# Designing a minibinder against an antibiotic biosynthesis monooxygenase

The target is an antibiotic biosynthesis monooxygenase from an Alphaproteobacteria bacterium. Its site takes in one face of a helix, the loop and strand that follow, and the end of the chain.

Target sequence: MAQVAVLAQVDIDPAQKEAFHARVQKHAADSFANEEGCLLFQVNVDQENPNRYVMYEIYRDQAAIEVHMNSDHMAAWRAASADWVKDRELTMMNVVNEV

The starting binder has 94 residues and meets this site with its third and fourth helices and a nearby loop.

Starting binder: SLAEEFLRRHSAAAMRVARALTDDPREREAARRRFGEISAQALREGSDRSIVVFQMGQHLRGVGIRAGRMELYIELANELKRFARSLSAELDAR

The two are predicted to dock like this:
């Protein structure tokens, strides 16, 4: 019913920045293109820490997040990025100003 | 090429969505220009089709927001995603 947002904050291995920078954009695109419930997937880099990425994602509902988590492109993302990520924090949120 | 055919047909479908979302000629021209930019970049870089779908879809999201038609945008964007998958299957079968 209500839209759900995910904030994914990721610290990467600096040696892997070029690879991460390209691959995360593909993951965002794959998620949007292959999930009817993925409404937004924005990839950001911290202005003061070039090795900290923040993804802001909006899904139609909680069920859409489960589709995302169980997707083939998510599995591929996990496999490709496993050794690049030093730390990750996920925050699940309810969207209060749905557009 | 197959890349050119995908871009042509997907861009045309994306423009149909833009026209369904808004009558504003400035919005329609901006969409046409942006989709041309996306297509040209995709050809230069050999971009995955999902990147094209994403970039055009995100532009259309902005159109939907400004038009106040987000429920319609979601429906039409999902139709466009399904069209892209069907088109990709058709082209890959050749």
């Amino acid at each position: 019913m209500a839209q759900v947002a995910v904030l994914a904050q990721v610290d990467i291995d600096p040696a892997q920045k070029e690879a991460f920078h390209a691959r995360v954009q593909k993951h965002a695109a794959d998620s949007f293109a292959n999930e009817e419930g993925c409404l937004l997937f924005q990839v950001n880099v911290d202005q003061e820490n070039p090795n900290r990425y923040v993804m802001y994602e909006i899904y139609r509902d909680q069920a859409a997040i489960e589709v995302h988590m169980n997707s083939d492109h998510m599995a591929a993302w996990r496999a490709a990025s496993a050794d690049w990520v030093k730390d990750r924090e996920l925050t699940m949120m309810n969207v209060v100003n749905e557009v | 090429s197959l890349a050119e055919e995908f871009l042509r047909r997907h861009s045309a479908a994306a423009m149909r969505v833009a026209r369904a979302l808004t009558d504003d000629p400035r919005e329609r021209e901006a969409a046409r220009r942006r989709f041309g930019e996306i297509s040209a970049q995709a050809l230069r870089e050999g971009s995955d089709r999902s990147i094209v779908v994403f970039q055009m879809g995100q532009h259309l999201r902005g159109v939907g927001i400004r038009a106040g038609r987000m429920e319609l945008y979601i429906e039409l964007a999902n139709e466009l995603k399904r069209f892209a998958r069907s088109l990709s299957a058709e082209l890959d079968a050749r």

Every structure and binding effect described here is computed from models of the complex, and none is measured. Each mutant is built on the best design so far and compared with it.

## The face around target Ala29 and Phe32

What does Phe54Ile do in the binder's third helix? The modelled interface deteriorates. Phe54 rests on target Ala29 and Phe32, and isoleucine keeps both and adds Ala28. Binder Gln58 also gains contact with target Leu40 and a hydrogen bond to the Phe41 backbone, while binder Lys81 loses target Ala33. These shifts do not clearly explain the decline, and Phe54 stays.

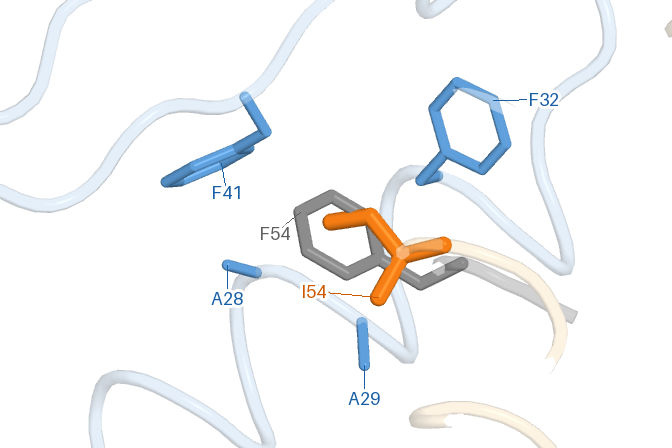
Phe54Ile beside target Ala28, Ala29, Phe32 and Phe41, with the old side chain gray, the new one orange and target residues blue. Only one of the repeated predictions is pictured each time, with dashes for its possible hydrogen bonds; only those that persist from model to model count as bonds in the text.

How does Gln58Phe/Tyr73Phe/Asn78Asp, spanning both helices, fare? Predicted affinity decreases sharply, and the complex cannot be modelled reliably. Beforehand, Gln58 and Tyr73 only graze the target, while Asn78 lies against target Glu36 and hydrogen bonds to its backbone. Aspartate there might repel the glutamate, but no single mutation can be blamed. None is kept.

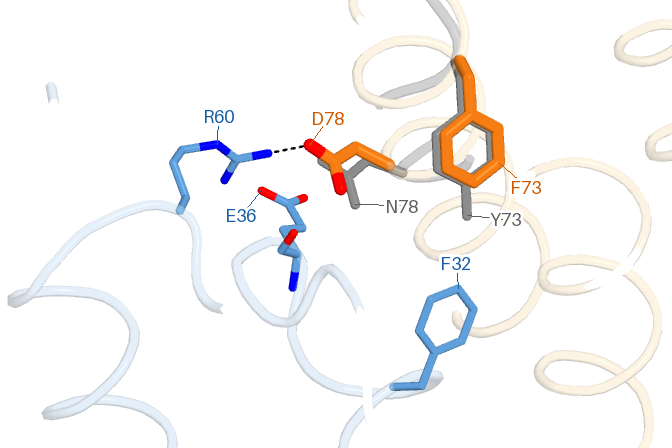
Asn78Asp and Tyr73Phe, with target Phe32, Glu36 and Arg60.

Does Ile51Leu, early in the third helix, make a difference? Predicted affinity is essentially unchanged. Isoleucine sits against target Ala29 and leucine only brushes it, so close packing here seems to matter little. Ile51 remains.

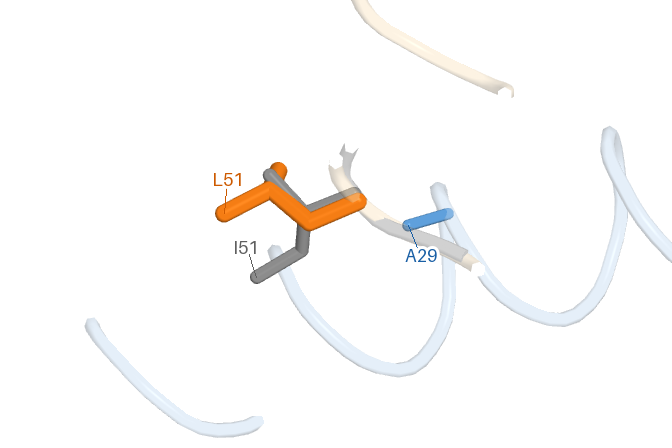
Ile51Leu next to target Ala29.

What about Tyr73Gln in the fourth helix? It decreases predicted affinity. The tyrosine just reaches target Phe32, whereas glutamine has no lasting contact with the target. The ring may shelter this hydrophobic patch or support the binder's own helices, and it stays.

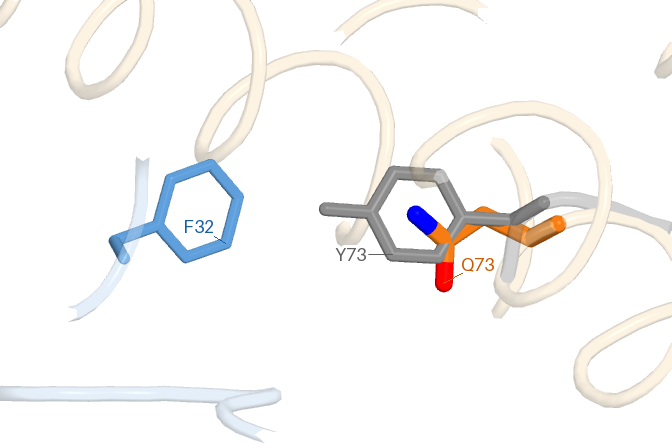
Tyr73Gln near target Phe32.

One turn along, what follows from Ala77Val? The modelled interface improves. Alanine makes no consistent contact, but the larger valine packs against target Phe32, plausibly filling space beside the ring. This mutant becomes the best design so far.

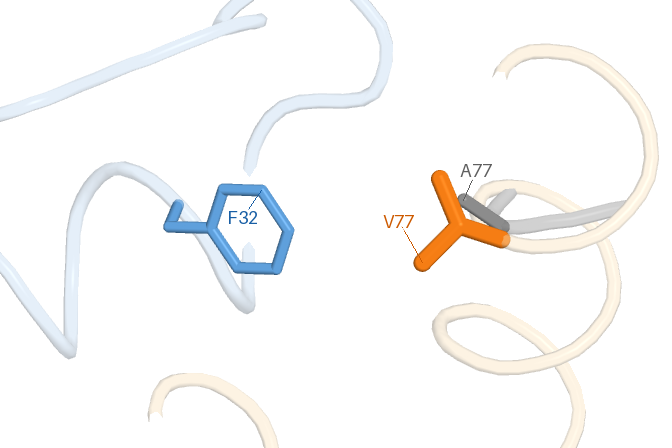
Ala77Val with target Phe32.

## The binder's helices and their surroundings

What happens with His10Tyr/Phe54Ile/Ser86Arg, in the first, third and fourth helices? Predicted affinity increases. Positions 10 and 86 have no stable target contact before or after. Ile54 again adds target Ala28 to Ala29 and Phe32, while binder Val53 gains Phe32 and binder Ile65 settles against target Val99.

Phe54Ile alone was unfavorable before Val77 was present, so either that background or the accompanying mutations may account for the difference. All three are carried forward, with the credit shared.

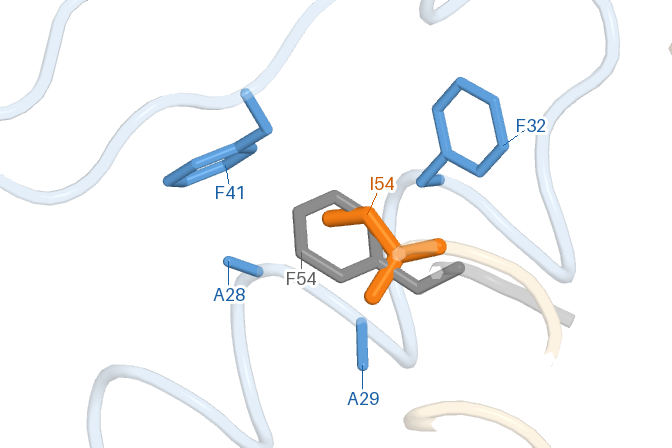
Phe54Ile from the triple mutant, with target Ala28, Ala29, Phe32 and Phe41.

How does the fourth helix take Met70Ala/Arg82Lys/Arg85Ile? The modelled interface deteriorates. Ala70 still touches target Val99, and Lys82 preserves the salt bridge to target Glu36. Ile85, however, gives up the arginine's salt bridge to Glu36 and its hydrogen bond to the Ala33 backbone, merely skimming Ala33 and Asn34. That polar loss is a likely cause, though it is not isolated, and the set is dropped.

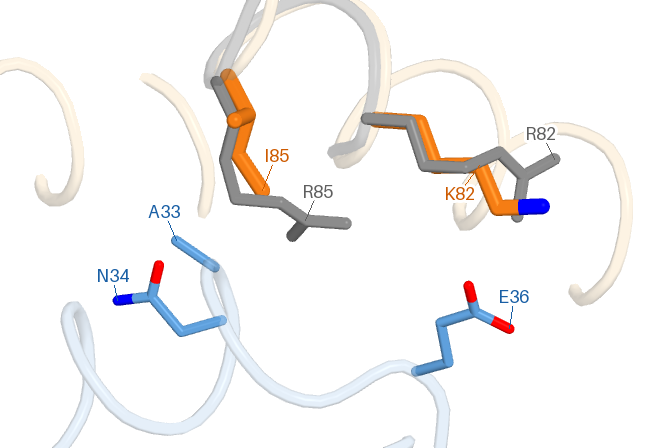
Arg85Ile and Arg82Lys, with target Ala33, Asn34 and Glu36.

Does Ser47Lys, in the loop before the third helix, change anything? The modelled interface holds about level. Neither side chain engages the target steadily, so the added charge apparently finds no partner. Ser47 is retained.

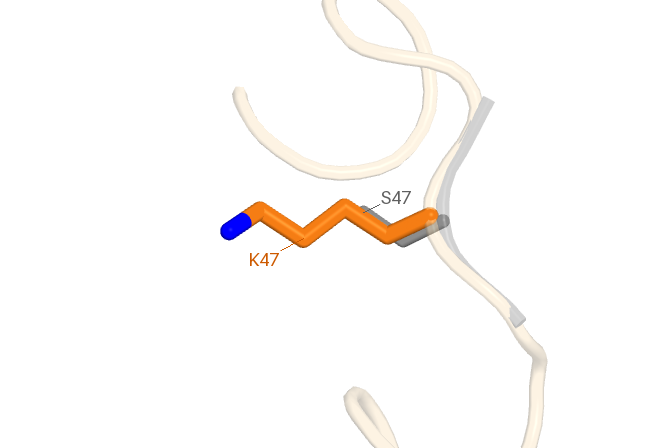
Ser47Lys, with no target residue close enough to be drawn.

What comes of Ser50Leu/Arg61Leu/Met70Val, two mutations in the third helix and one in the fourth? Predicted affinity decreases steeply, with no dependable binding pose. In the best design so far, Ser50 touches target Ala29 and hydrogen bonds to Asp30, Arg61 lies on Leu40, and Met70 meets Val99. Leucine cannot supply the serine's hydrogen bond or the arginine's reach, but their shares in the loss are unknown. The mutant is discarded.

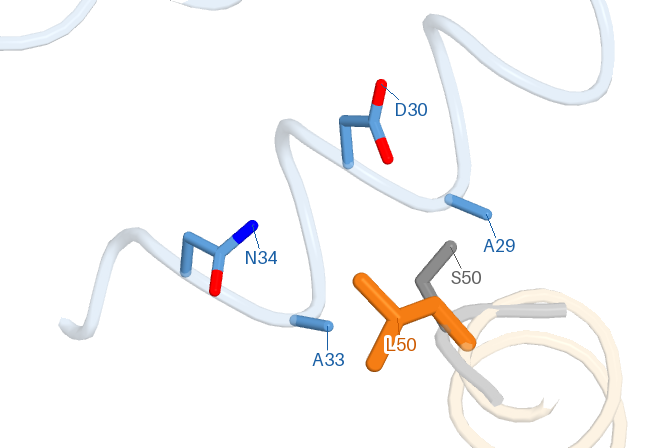
Ser50Leu from the triple mutant, with target Ala29, Asp30, Ala33 and Asn34.

And Ser50Lys/Arg61Gln/Arg82Phe, across the same helices? The modelled interface deteriorates severely, and the binder's placement is again uncertain. The mutations replace the serine bonded to target Asp30, shorten the side chain over Leu40 and remove a positive partner of Glu36. Any of these could contribute, and none is adopted.

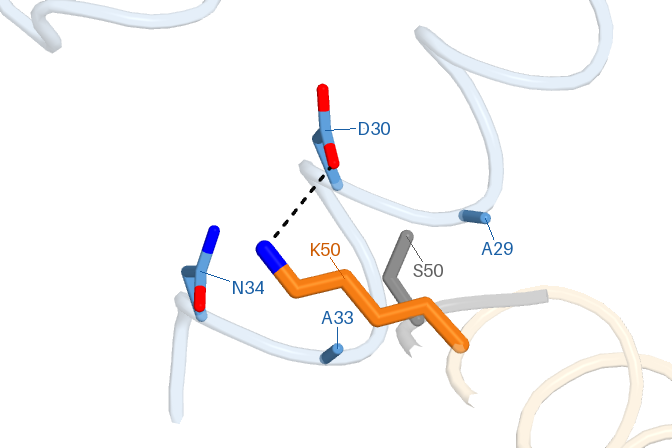
Ser50Lys from the triple mutant, with target Ala29, Asp30, Ala33 and Asn34.

## The target's strand, helix and adjoining loop

What is the effect of Ile74Tyr in the fourth helix? Predicted affinity increases. Tyrosine keeps the isoleucine's packing on target Leu39 and adds a hydrogen bond to the backbone of Val99, the target's last residue. Binder Arg61 also gains a hydrogen bond to the Leu39 backbone. A ring with a polar tip seems well matched to a hydrophobic surface bordered by exposed backbone, and Tyr74 joins the best design so far.

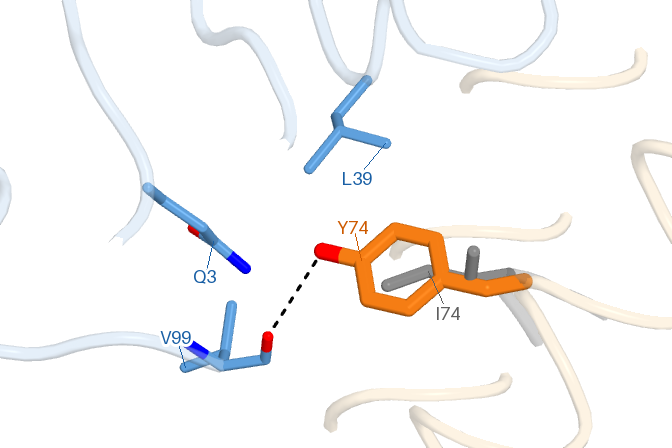
Ile74Tyr with target Gln3, Leu39 and Val99.

Back at the start of the third helix, how does Ser50Arg do? The modelled interface deteriorates. Where serine touches target Ala29 and hydrogen bonds to Asp30, arginine spreads over Ala29, Asp30 and Ala33 and forms a salt bridge with Asp30. It also brings its positive charge near target Lys26, and that repulsion may outweigh the gain. Ser50 stays.

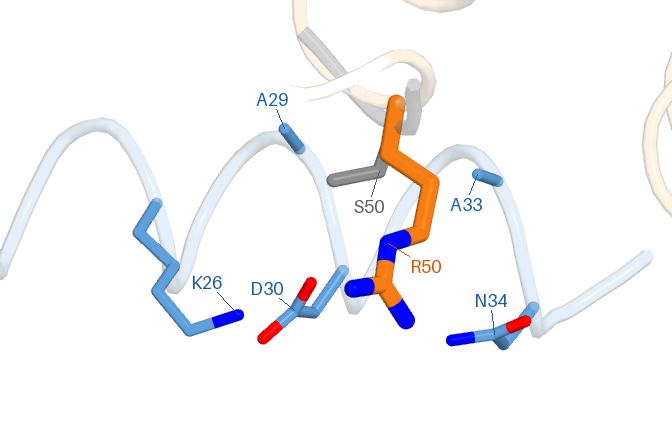
Ser50Arg with target Lys26, Ala29, Asp30, Ala33 and Asn34.

What does Lys81Arg bring to the fourth helix? A decrease in predicted affinity follows. Lysine packs on target Phe32 and Ala33 and hydrogen bonds to the backbone of Phe32, Glu35 and Cys38. Arginine keeps those bonds and adds one to the Glu36 backbone, trading Ala33 packing for Glu36. Lysine's compact tip may fit this cluster of backbone oxygens better than a broad guanidinium group, and it is kept.

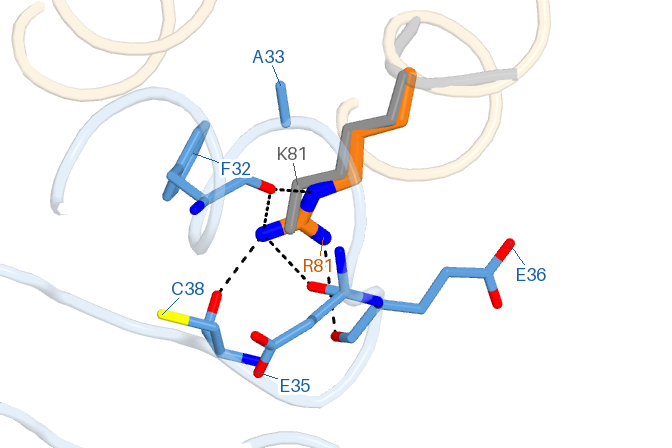
Lys81Arg with target Phe32, Ala33, Glu35, Glu36 and Cys38.

How does Ser50His compare? Predicted affinity hardly moves. Histidine preserves the hydrogen bond to target Asp30 and, like arginine, covers Ala29, Asp30 and Ala33. Being mostly uncharged, it probably avoids repelling Lys26, which suggests that bulk alone is tolerated here. With no clear gain, serine remains.

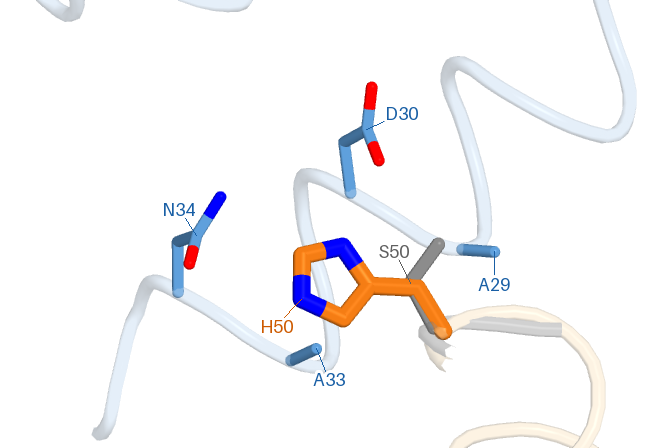
Ser50His with target Ala29, Asp30, Ala33 and Asn34.

## Along the third helix and across to the fourth

What does Arg61Val do further along the third helix? The modelled interface deteriorates greatly. Arginine lies on target Leu40 and hydrogen bonds to the Leu39 backbone, while valine appears too short to hold any target contact. Binder Lys81 also loses its packing on target Ala33. Arg61 is kept.

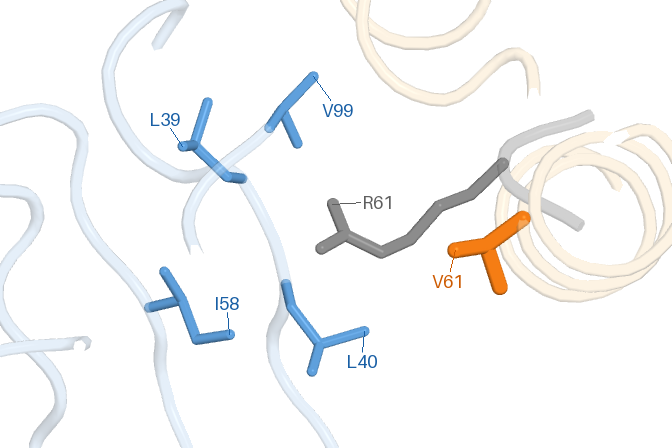
Arg61Val with target Leu39, Leu40, Ile58 and Val99.

Two turns earlier, what results from Val53Arg? Predicted affinity decreases drastically, and the prediction yields no trustworthy arrangement of the chains. Valine fits against target Phe32 and Ala33, a nonpolar spot that probably has neither room nor a countercharge for arginine. Val53 stays in place.

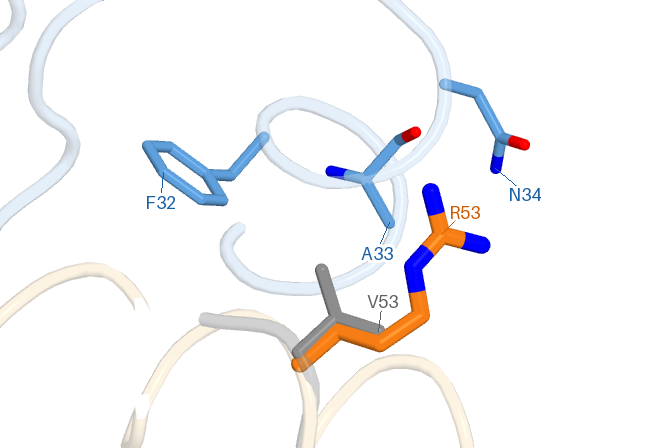
Val53Arg laid onto the earlier design's pose, with target Phe32, Ala33 and Asn34.

Does Ile65Leu, late in the same helix, matter? The modelled interface is much the same. Both isomers pack on target Val99, suggesting that this contact is not particular about branching. The design keeps Ile65.

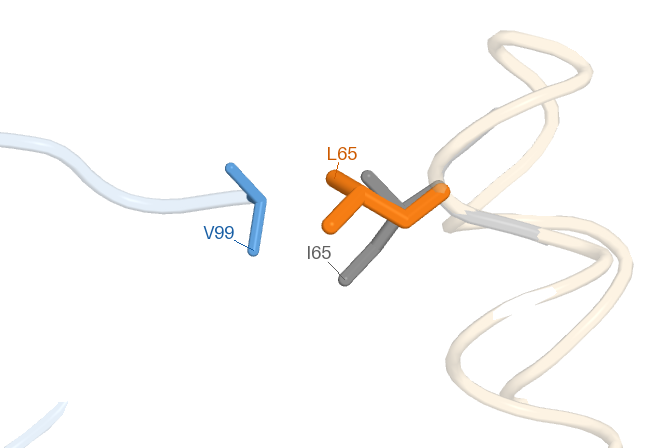
Ile65Leu beside target Val99.

In the fourth helix, how does Val77Gln turn out? Predicted affinity stays roughly where it is. Glutamine packs on target Phe32 as valine does, presumably through its carbon chain. Given the earlier result against alanine, reaching the ring seems more important than being wholly nonpolar. Val77 is retained.

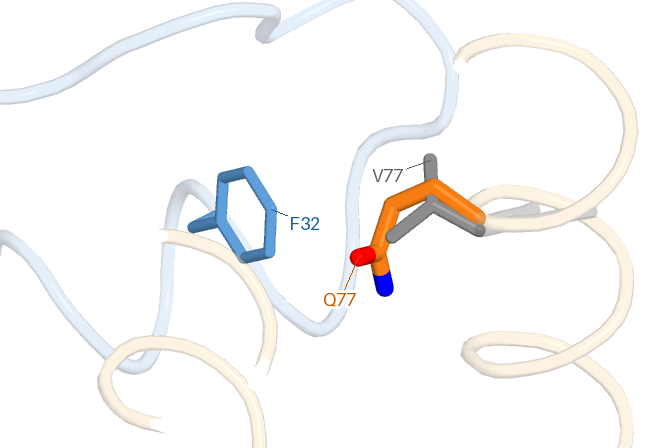
Val77Gln beside target Phe32.

What does Arg61Thr do in the third helix? It brings a large decrease in predicted affinity. Like valine, threonine loses both target Leu40 and the Leu39 backbone, and binder Lys81 again slips off Ala33. A hydroxyl on a short side chain apparently cannot replace arginine's reach, so Arg61 remains.

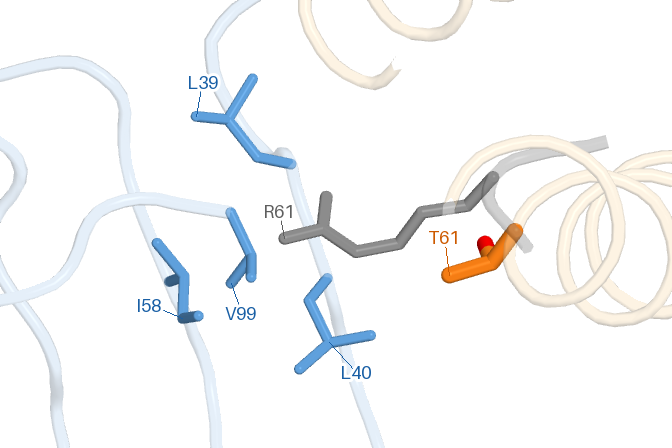
Arg61Thr with target Leu39, Leu40, Ile58 and Val99.

## What this target wants from a binder

The best design overall carries His10Tyr/Phe54Ile/Ile74Tyr/Ala77Val/Ser86Arg. Its predicted affinity is far higher than that of the start, and its interface is modelled with confidence.

Final binder: SLAEEFLRRYSAAAMRVARALTDDPREREAARRRFGEISAQALREGSDRSIVVIQMGQHLRGVGIRAGRMELYYELVNELKRFARRLSAELDAR

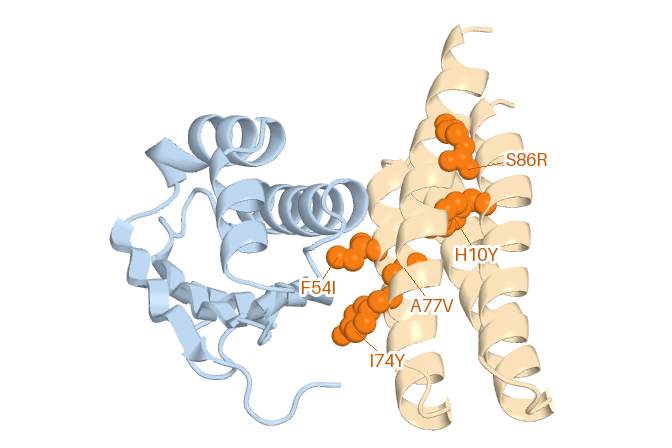
The whole final complex, with the target pale blue, the binder pale orange and side chains that differ from the start as orange spheres.

The predictions favor close packing around target Phe32 and its neighboring alanines, supplied by binder Val53, Ile54 and Val77. Position 53 appears to want a compact nonpolar side chain, while position 77 benefits from more than alanine and accepts glutamine. Tyrosine is preferred to glutamine at 73, and Ile54 is supported only together with the mutations that accompany it.

They also favor side chains that both pack and hydrogen bond to the target's backbone: Arg61 at Leu39 and Leu40, Tyr74 between Leu39 and Val99, and Lys81 where the target's helix ends. Binder Asn78 and Arg82 meet target Glu36, and binder Asp48 pairs with target Lys26, though none of these is tested alone. Serine or histidine serves at position 50, and isoleucine or leucine at 51 and 65.

The models argue against short side chains at 61 and against arginine at 50, 53 or 81. At positions 50 and 81, arginine adds contacts yet lowers predicted affinity, so fit and neighboring charges appear to matter more than extra contact.